Scientist: The surface this nanobody covers is mostly helical, with a run of acidic side chains beside a hydrophobic patch and a loop near the N-terminus. It belongs to a bacterial plasmid maintenance system antidote protein of the XRE family.

The target sequence is: MFMRAVHPGQVLKDELGELGITPTEFSRQIEVPPNRVSQIIAGKRSITGDTALRFGHWFGTDPQFWLNLQAQFDLAQADKETGDTIRHLPTRASLPPQPEQPRIV

The starting nanobody is: EVQLVESGGGLVQPGGSLTLSCAASGFTFFLFKMAWYRQAPGKKRELVAGIGLAGATKYMDSVKGRFTISRDNAKNSVYLQMNSLRAEDTAVYYCAARDVRDSPILYWGQGTLVTVSS

How do they fit together?

Colleague: Every structure and outcome here comes from computation, not measurement. Numbering is sequential along each chain, with no antibody scheme. The binder's CDR2 makes backbone hydrogen bonds to target E15, CDR1 lies against target F65, N68 and L69, and CDR3 reaches target R4 and V6. Each step is compared with the parent sequence, meaning the best design so far.

Scientist: Binder A56, in CDR2, rests against target E15, E18 and L19, and its backbone hydrogen-bonds to E15. How should A56G rank against the parent sequence?

Colleague: Below it in predicted binding, so alanine stays. The variant has no reliable pose from which to read contacts. Glycine removes a methyl group and loosens the backbone, and either could unsettle the loop.

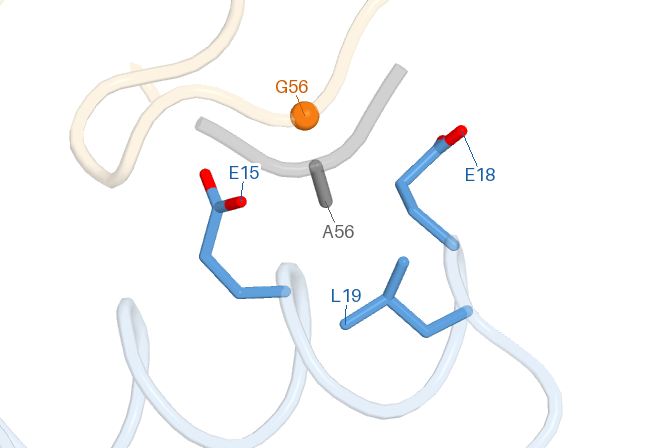
A56G with target E15, E18 and L19, showing the old side chain in gray, the new one in orange and target residues in blue. In every panel, a dashed line is a polar contact in that particular model; some don't hold up in repeat predictions, and the text doesn't count them.

Scientist: Binder K33, in CDR1, only grazes target D14. What happens to binding with K33R?

Colleague: It is predicted to go up, and K33R enters the parent sequence. R33 forms a salt bridge with D14, as does binder R101. Target V6 gains contact with binder L31 and loses it with V100. Arginine's longer reach and broad charged tip probably engage the carboxylate more readily than lysine does.

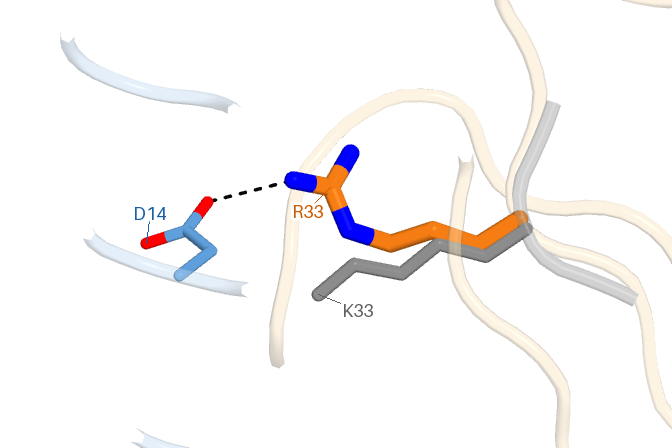
K33R with target D14.

Scientist: Binder L31, also in CDR1, now touches target V6 and has a backbone hydrogen bond to target R4. Would L31Y strengthen the grip?

Colleague: No, the modelled grip weakens, so leucine stays. Tyrosine hydrogen-bonds to the R4 backbone and lies against target R4, A5 and L69, while binder R33 adds a salt bridge to target E15. Those contacts look helpful and don't explain the decline.

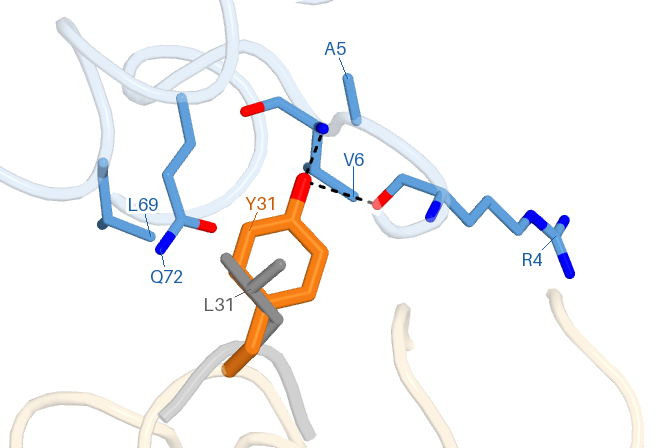
L31Y with target R4, A5, V6, L69 and Q72.

Scientist: In CDR2, binder L53 sits against target V11 and F65, with its backbone bonded to target E15. Does L53Y enhance binding?

Colleague: No, it greatly reduces predicted binding and is dropped. No dependable pose emerges. My inference is that this hydrophobic site accommodates leucine but struggles with a larger, rigid ring ending in a polar hydroxyl.

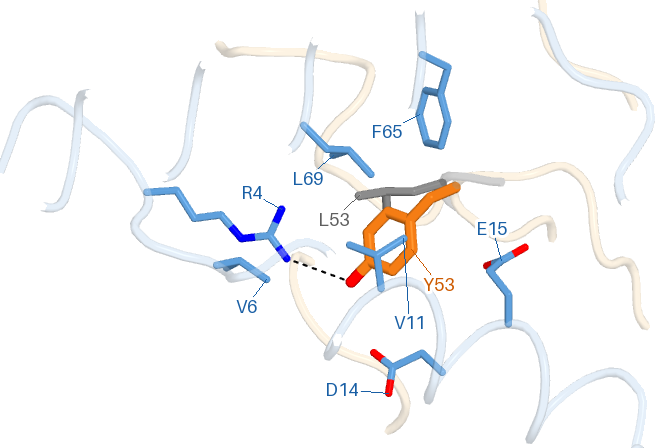
L53Y with target R4, V6, V11, D14, E15, F65 and L69.

Scientist: Its neighbor in the binder, G52, makes only glancing contact with target E15. After G52L, how well does the nanobody bind?

Colleague: Better than before, by prediction, so the parent sequence becomes K33R/G52L. Leucine lies across target D14, E15 and E18. Binder A54 also picks up target F65, while binder L31 leaves target V6. Acidic side chains have nonpolar carbons behind their charged tips, and leucine plausibly covers these, filling space that glycine leaves empty.

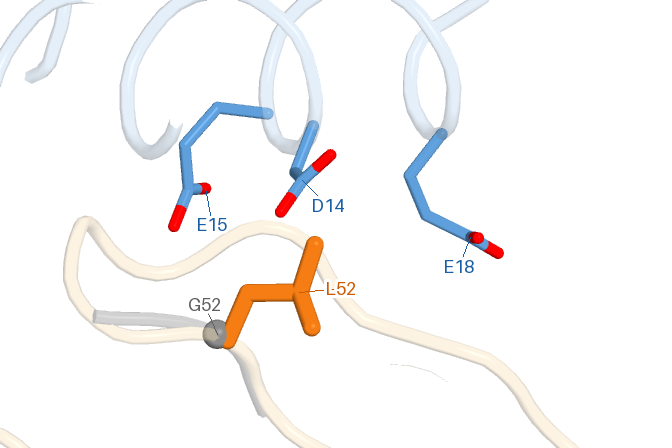
G52L with target D14, E15 and E18.

Scientist: Binder S103, in CDR3, has no consistent contact with the target. Is binding better after S103G, or not?

Colleague: Not better. Computed binding is about the same, and serine stays. Glycine makes no lasting contact either, which suggests that the serine hydroxyl contributes little to the interface.

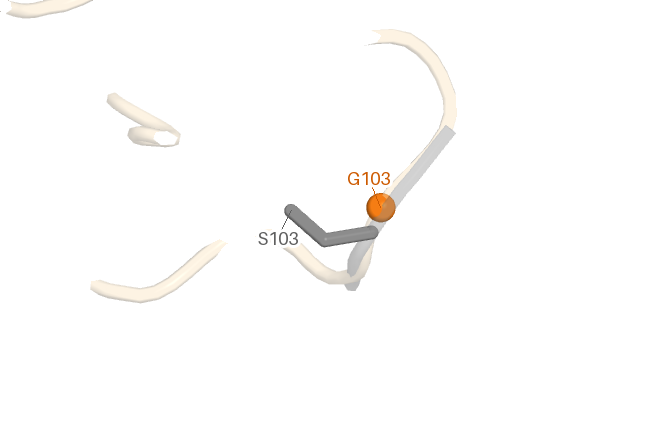
S103G, with no target residue close enough to be drawn.

Scientist: Binder L52 covers target D14, E15 and E18. Where should L52N rank against the parent sequence?

Colleague: Far below it in the predictions, so leucine is kept. The variant can't be placed on the target with confidence. Asparagine is close to leucine in size but polar, so nonpolar character seems to matter here, even among acidic neighbors.

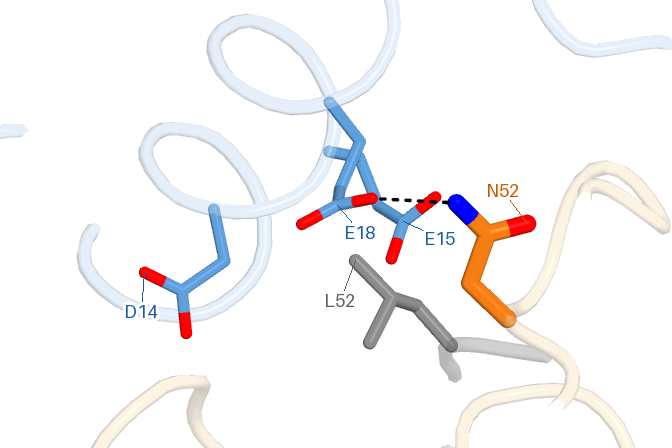
L52N with target D14, E15 and E18.

Scientist: Binder A54, in CDR2, nestles among target E15, F59, F65 and W66, with a backbone hydrogen bond to E15. What happens to binding with A54V?

Colleague: It is expected to fall sharply, and alanine remains. Valine keeps the same partners and the hydrogen bond, so the contacts alone don't account for the loss. The aromatic pocket may fit a methyl group so closely that a branched side chain causes strain.

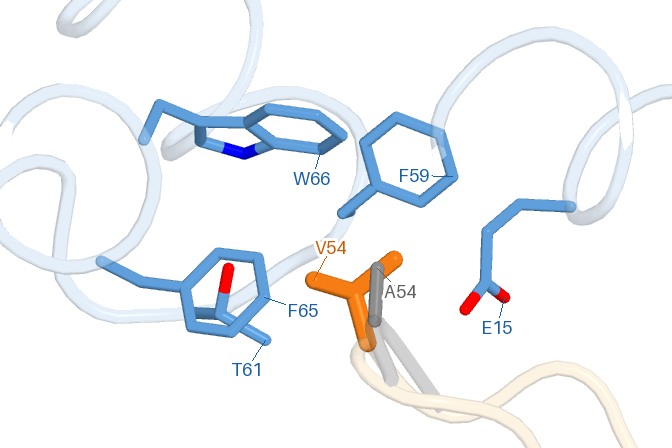
A54V with target E15, F59, T61, F65 and W66.

Scientist: Binder T57, further along CDR2, just brushes target E18. Would T57Y tighten the hold?

Colleague: No, predicted binding stays roughly where it is, and the parent sequence keeps threonine. Tyrosine also only brushes E18. The position probably offers a larger side chain little extra target surface to cover.

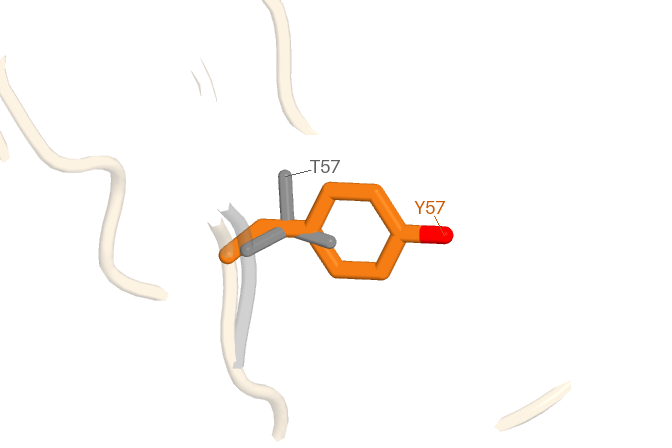
T57Y, with no target residue close enough to be drawn.

Scientist: Back at binder L53, the side chain meets target V11 and F65. Does L53V enhance binding?

Colleague: No, it reduces computed binding and isn't carried forward. Valine retains both partners and the backbone bond to target E15. Binder V100 and R101 now touch target V6, but R101 loses its salt bridge to target D14 and approaches the like-charged target R4. The shorter side chain may fill the site less well, and the CDR3 changes may add to the cost.

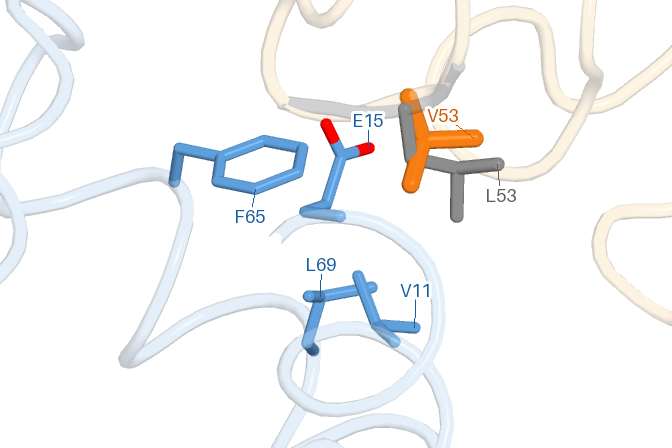
L53V with target V11, E15, F65 and L69.

Scientist: Binder A56 still lies against target E15, E18 and L19. How well does the nanobody bind after A56K?

Colleague: Much less well, according to the prediction, so alanine stays. There is no trustworthy pose. A positive charge might seem suited to the glutamates, but lysine probably needs more room than the site offers. Since glycine also does worse, a small side chain appears to fit best.

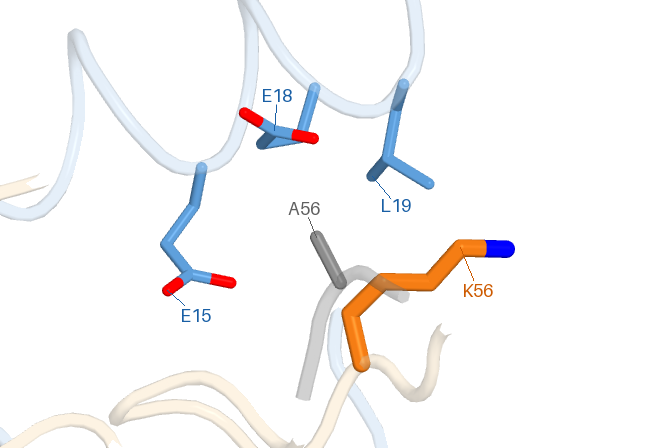
A56K with target E15, E18 and L19.

Scientist: Binder F30, in CDR1, spreads its ring over target F65, N68 and L69. Is binding better after F30S?

Colleague: It's predicted to be worse, and phenylalanine is retained. Serine scarcely reaches F65, and binder A54 loses its own contact with that residue. A small polar group presumably leaves the hydrophobic patch uncovered.

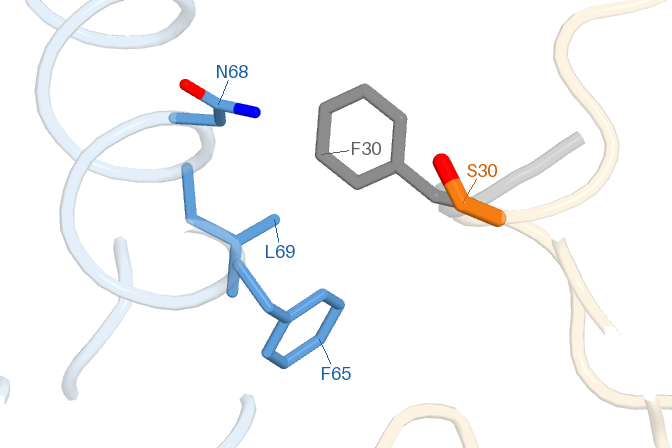
F30S with target F65, N68 and L69.

Scientist: This step returns to binder L52, lying across target D14, E15 and E18. How should L52Y rank against the parent sequence?

Colleague: Far below it in modelled binding, so leucine stays. Tyrosine touches the same residues and adds a hydrogen bond to E18, so the contacts offer no clear explanation. The ring may be too bulky. Taken with glycine and asparagine, it suggests a preference for a medium-sized aliphatic side chain.

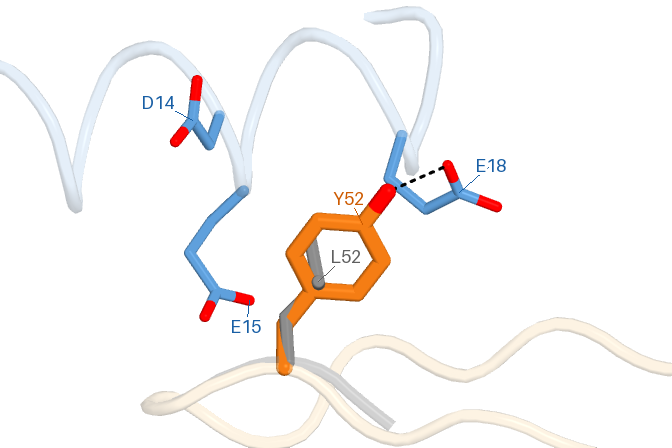
L52Y with target D14, E15 and E18.

Scientist: L53I swaps the binder's leucine against target V11 and F65 for its isomer. Does that enhance binding?

Colleague: No, predicted binding drops, and the parent sequence stands. Isoleucine keeps those contacts and the backbone bond to target E15, and adds target L69. Binder F32 reaches target M3, and binder V100 reaches target V6. As with valine, though, binder R101 loses its bridge to target D14 and sits near target R4. Both replacements branch next to the backbone, so leucine's shape may matter as much as its hydrophobicity.

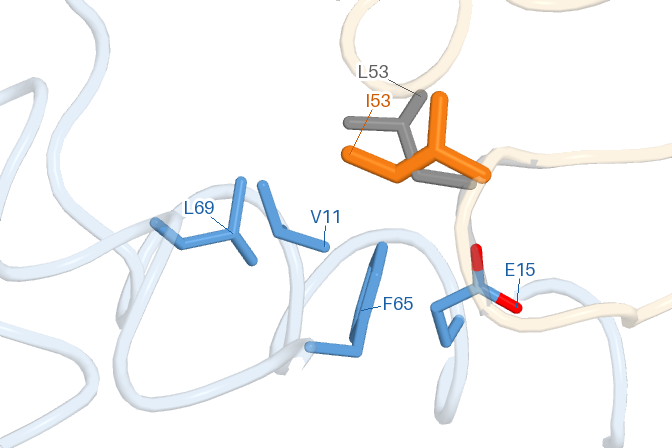
L53I with target V11, E15, F65 and L69.

Scientist: Binder K58, in CDR2, leans on target E18. Would K58Y strengthen the grip?

Colleague: No, the computed grip is about the same, and lysine is kept. Tyrosine leans on E18 too, which suggests that this contact doesn't depend on a positive charge.

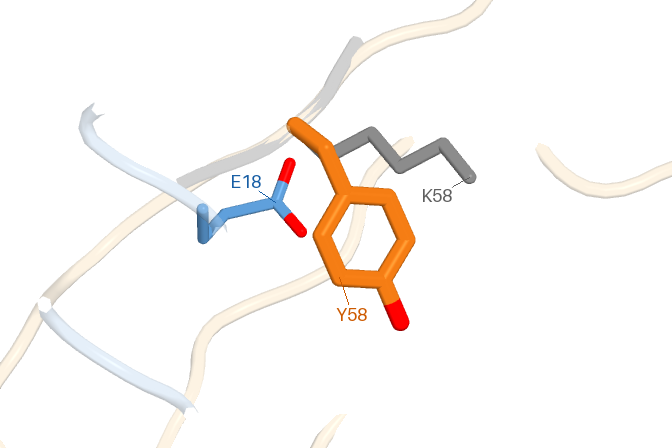
K58Y with target E18.

Scientist: Binder F30 still covers target F65, N68 and L69. What happens to binding with F30I?

Colleague: It is predicted to go down a long way, so phenylalanine stays. Isoleucine only skims target F65, N68 and Q72, and binder A54 again loses F65. The broad, flat ring seems to supply something neither replacement can, although the contacts don't show why isoleucine costs more than serine.

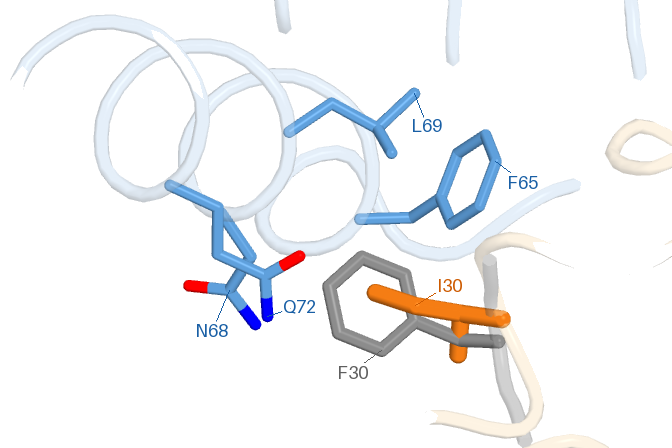
F30I with target F65, N68, L69 and Q72.

Scientist: Binder G55, in CDR2, has only slight contact with target E15 in the parent sequence. After G55P, how well does the nanobody bind?

Colleague: Far less well in the prediction, and glycine remains. Proline makes only faint contact with target E15 and T61. It restricts the backbone and lacks an amide hydrogen, so it may strain the turn that wraps around E15.

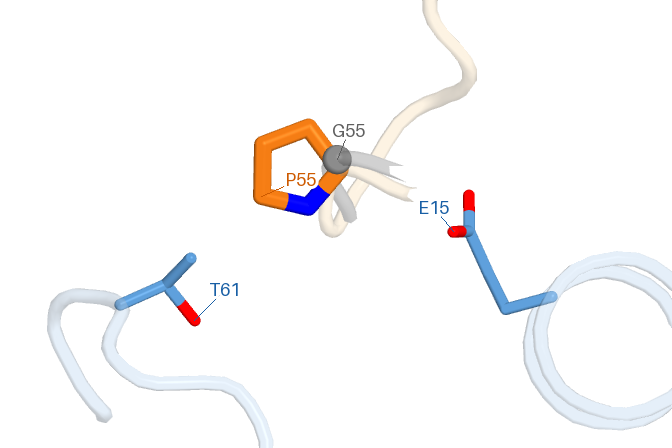
G55P with target E15 and T61.

Scientist: Binder P104, in CDR3, has no persistent contact with the target. Is binding better after P104D, or not?

Colleague: Better, yes, as predicted, and P104D joins the parent sequence. Aspartate has no persistent target contact either. Binder R101 gains contact with target V6 and gives up its salt bridge to target D14, while binder D99 stops resting against target R4. Replacing proline may let CDR3 settle differently, but these changes don't clearly explain the gain.

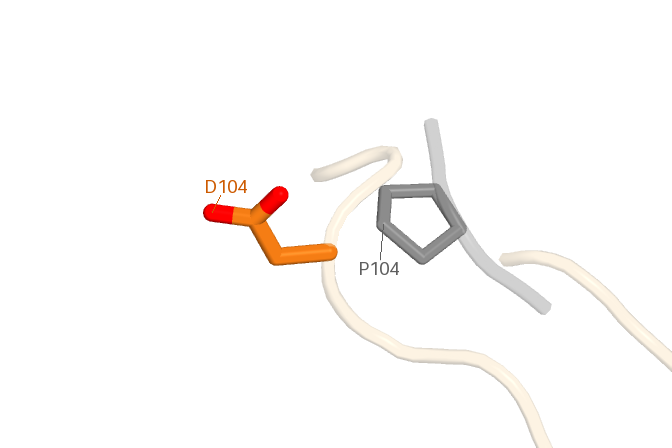
P104D, with the old binder laid onto the new pose and no target residue close enough to be drawn.

Scientist: Which design comes out best overall?

Colleague: K33R/G52L/P104D, which has far better predicted binding than the start and a confidently modelled interface. Its sequence is: EVQLVESGGGLVQPGGSLTLSCAASGFTFFLFRMAWYRQAPGKKRELVAGILLAGATKYMDSVKGRFTISRDNAKNSVYLQMNSLRAEDTAVYYCAARDVRDSDILYWGQGTLVTVSS

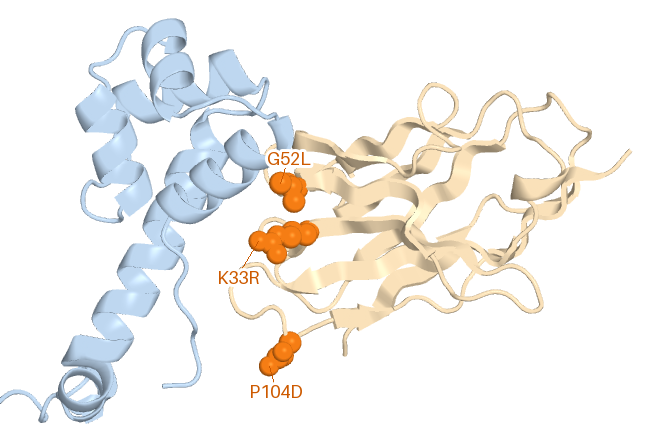
The whole final complex, with the target in pale blue, the binder in pale orange and the side chains changed by K33R/G52L/P104D as orange spheres.

Scientist: So what does this target want from a binder?

Colleague: The predictions favor a closely fitted CDR2, with the backbones of binder residues 53, 54 and 56 hydrogen-bonded to target E15. Among the residues tried, they prefer leucine at binder 52 across target D14, E15 and E18, and leucine at 53 against target V11 and F65. They favor alanine at binder 54 in the aromatic pocket, glycine at 55 in the turn, and alanine at 56 beside target E18 and L19.

In CDR1, they favor phenylalanine at 30 over the hydrophobic patch, leucine rather than tyrosine at 31, and arginine at 33 to pair with target D14. In the best design's CDR3, R101 lies against target R4 and V6, D102 forms a salt bridge with R4, and D104 seems to help indirectly. Binder positions 57, 58 and 103 tolerate the mutations tried without gaining from them.

The predictions argue against extra bulk at binder 54 or 56, glycine at 56, proline at 55, asparagine or tyrosine at 52, tyrosine or beta-branched side chains at 53, and removing the ring at 30. On this surface, a side chain's size and shape appear to be a better guide than an added contact or an opposite charge alone.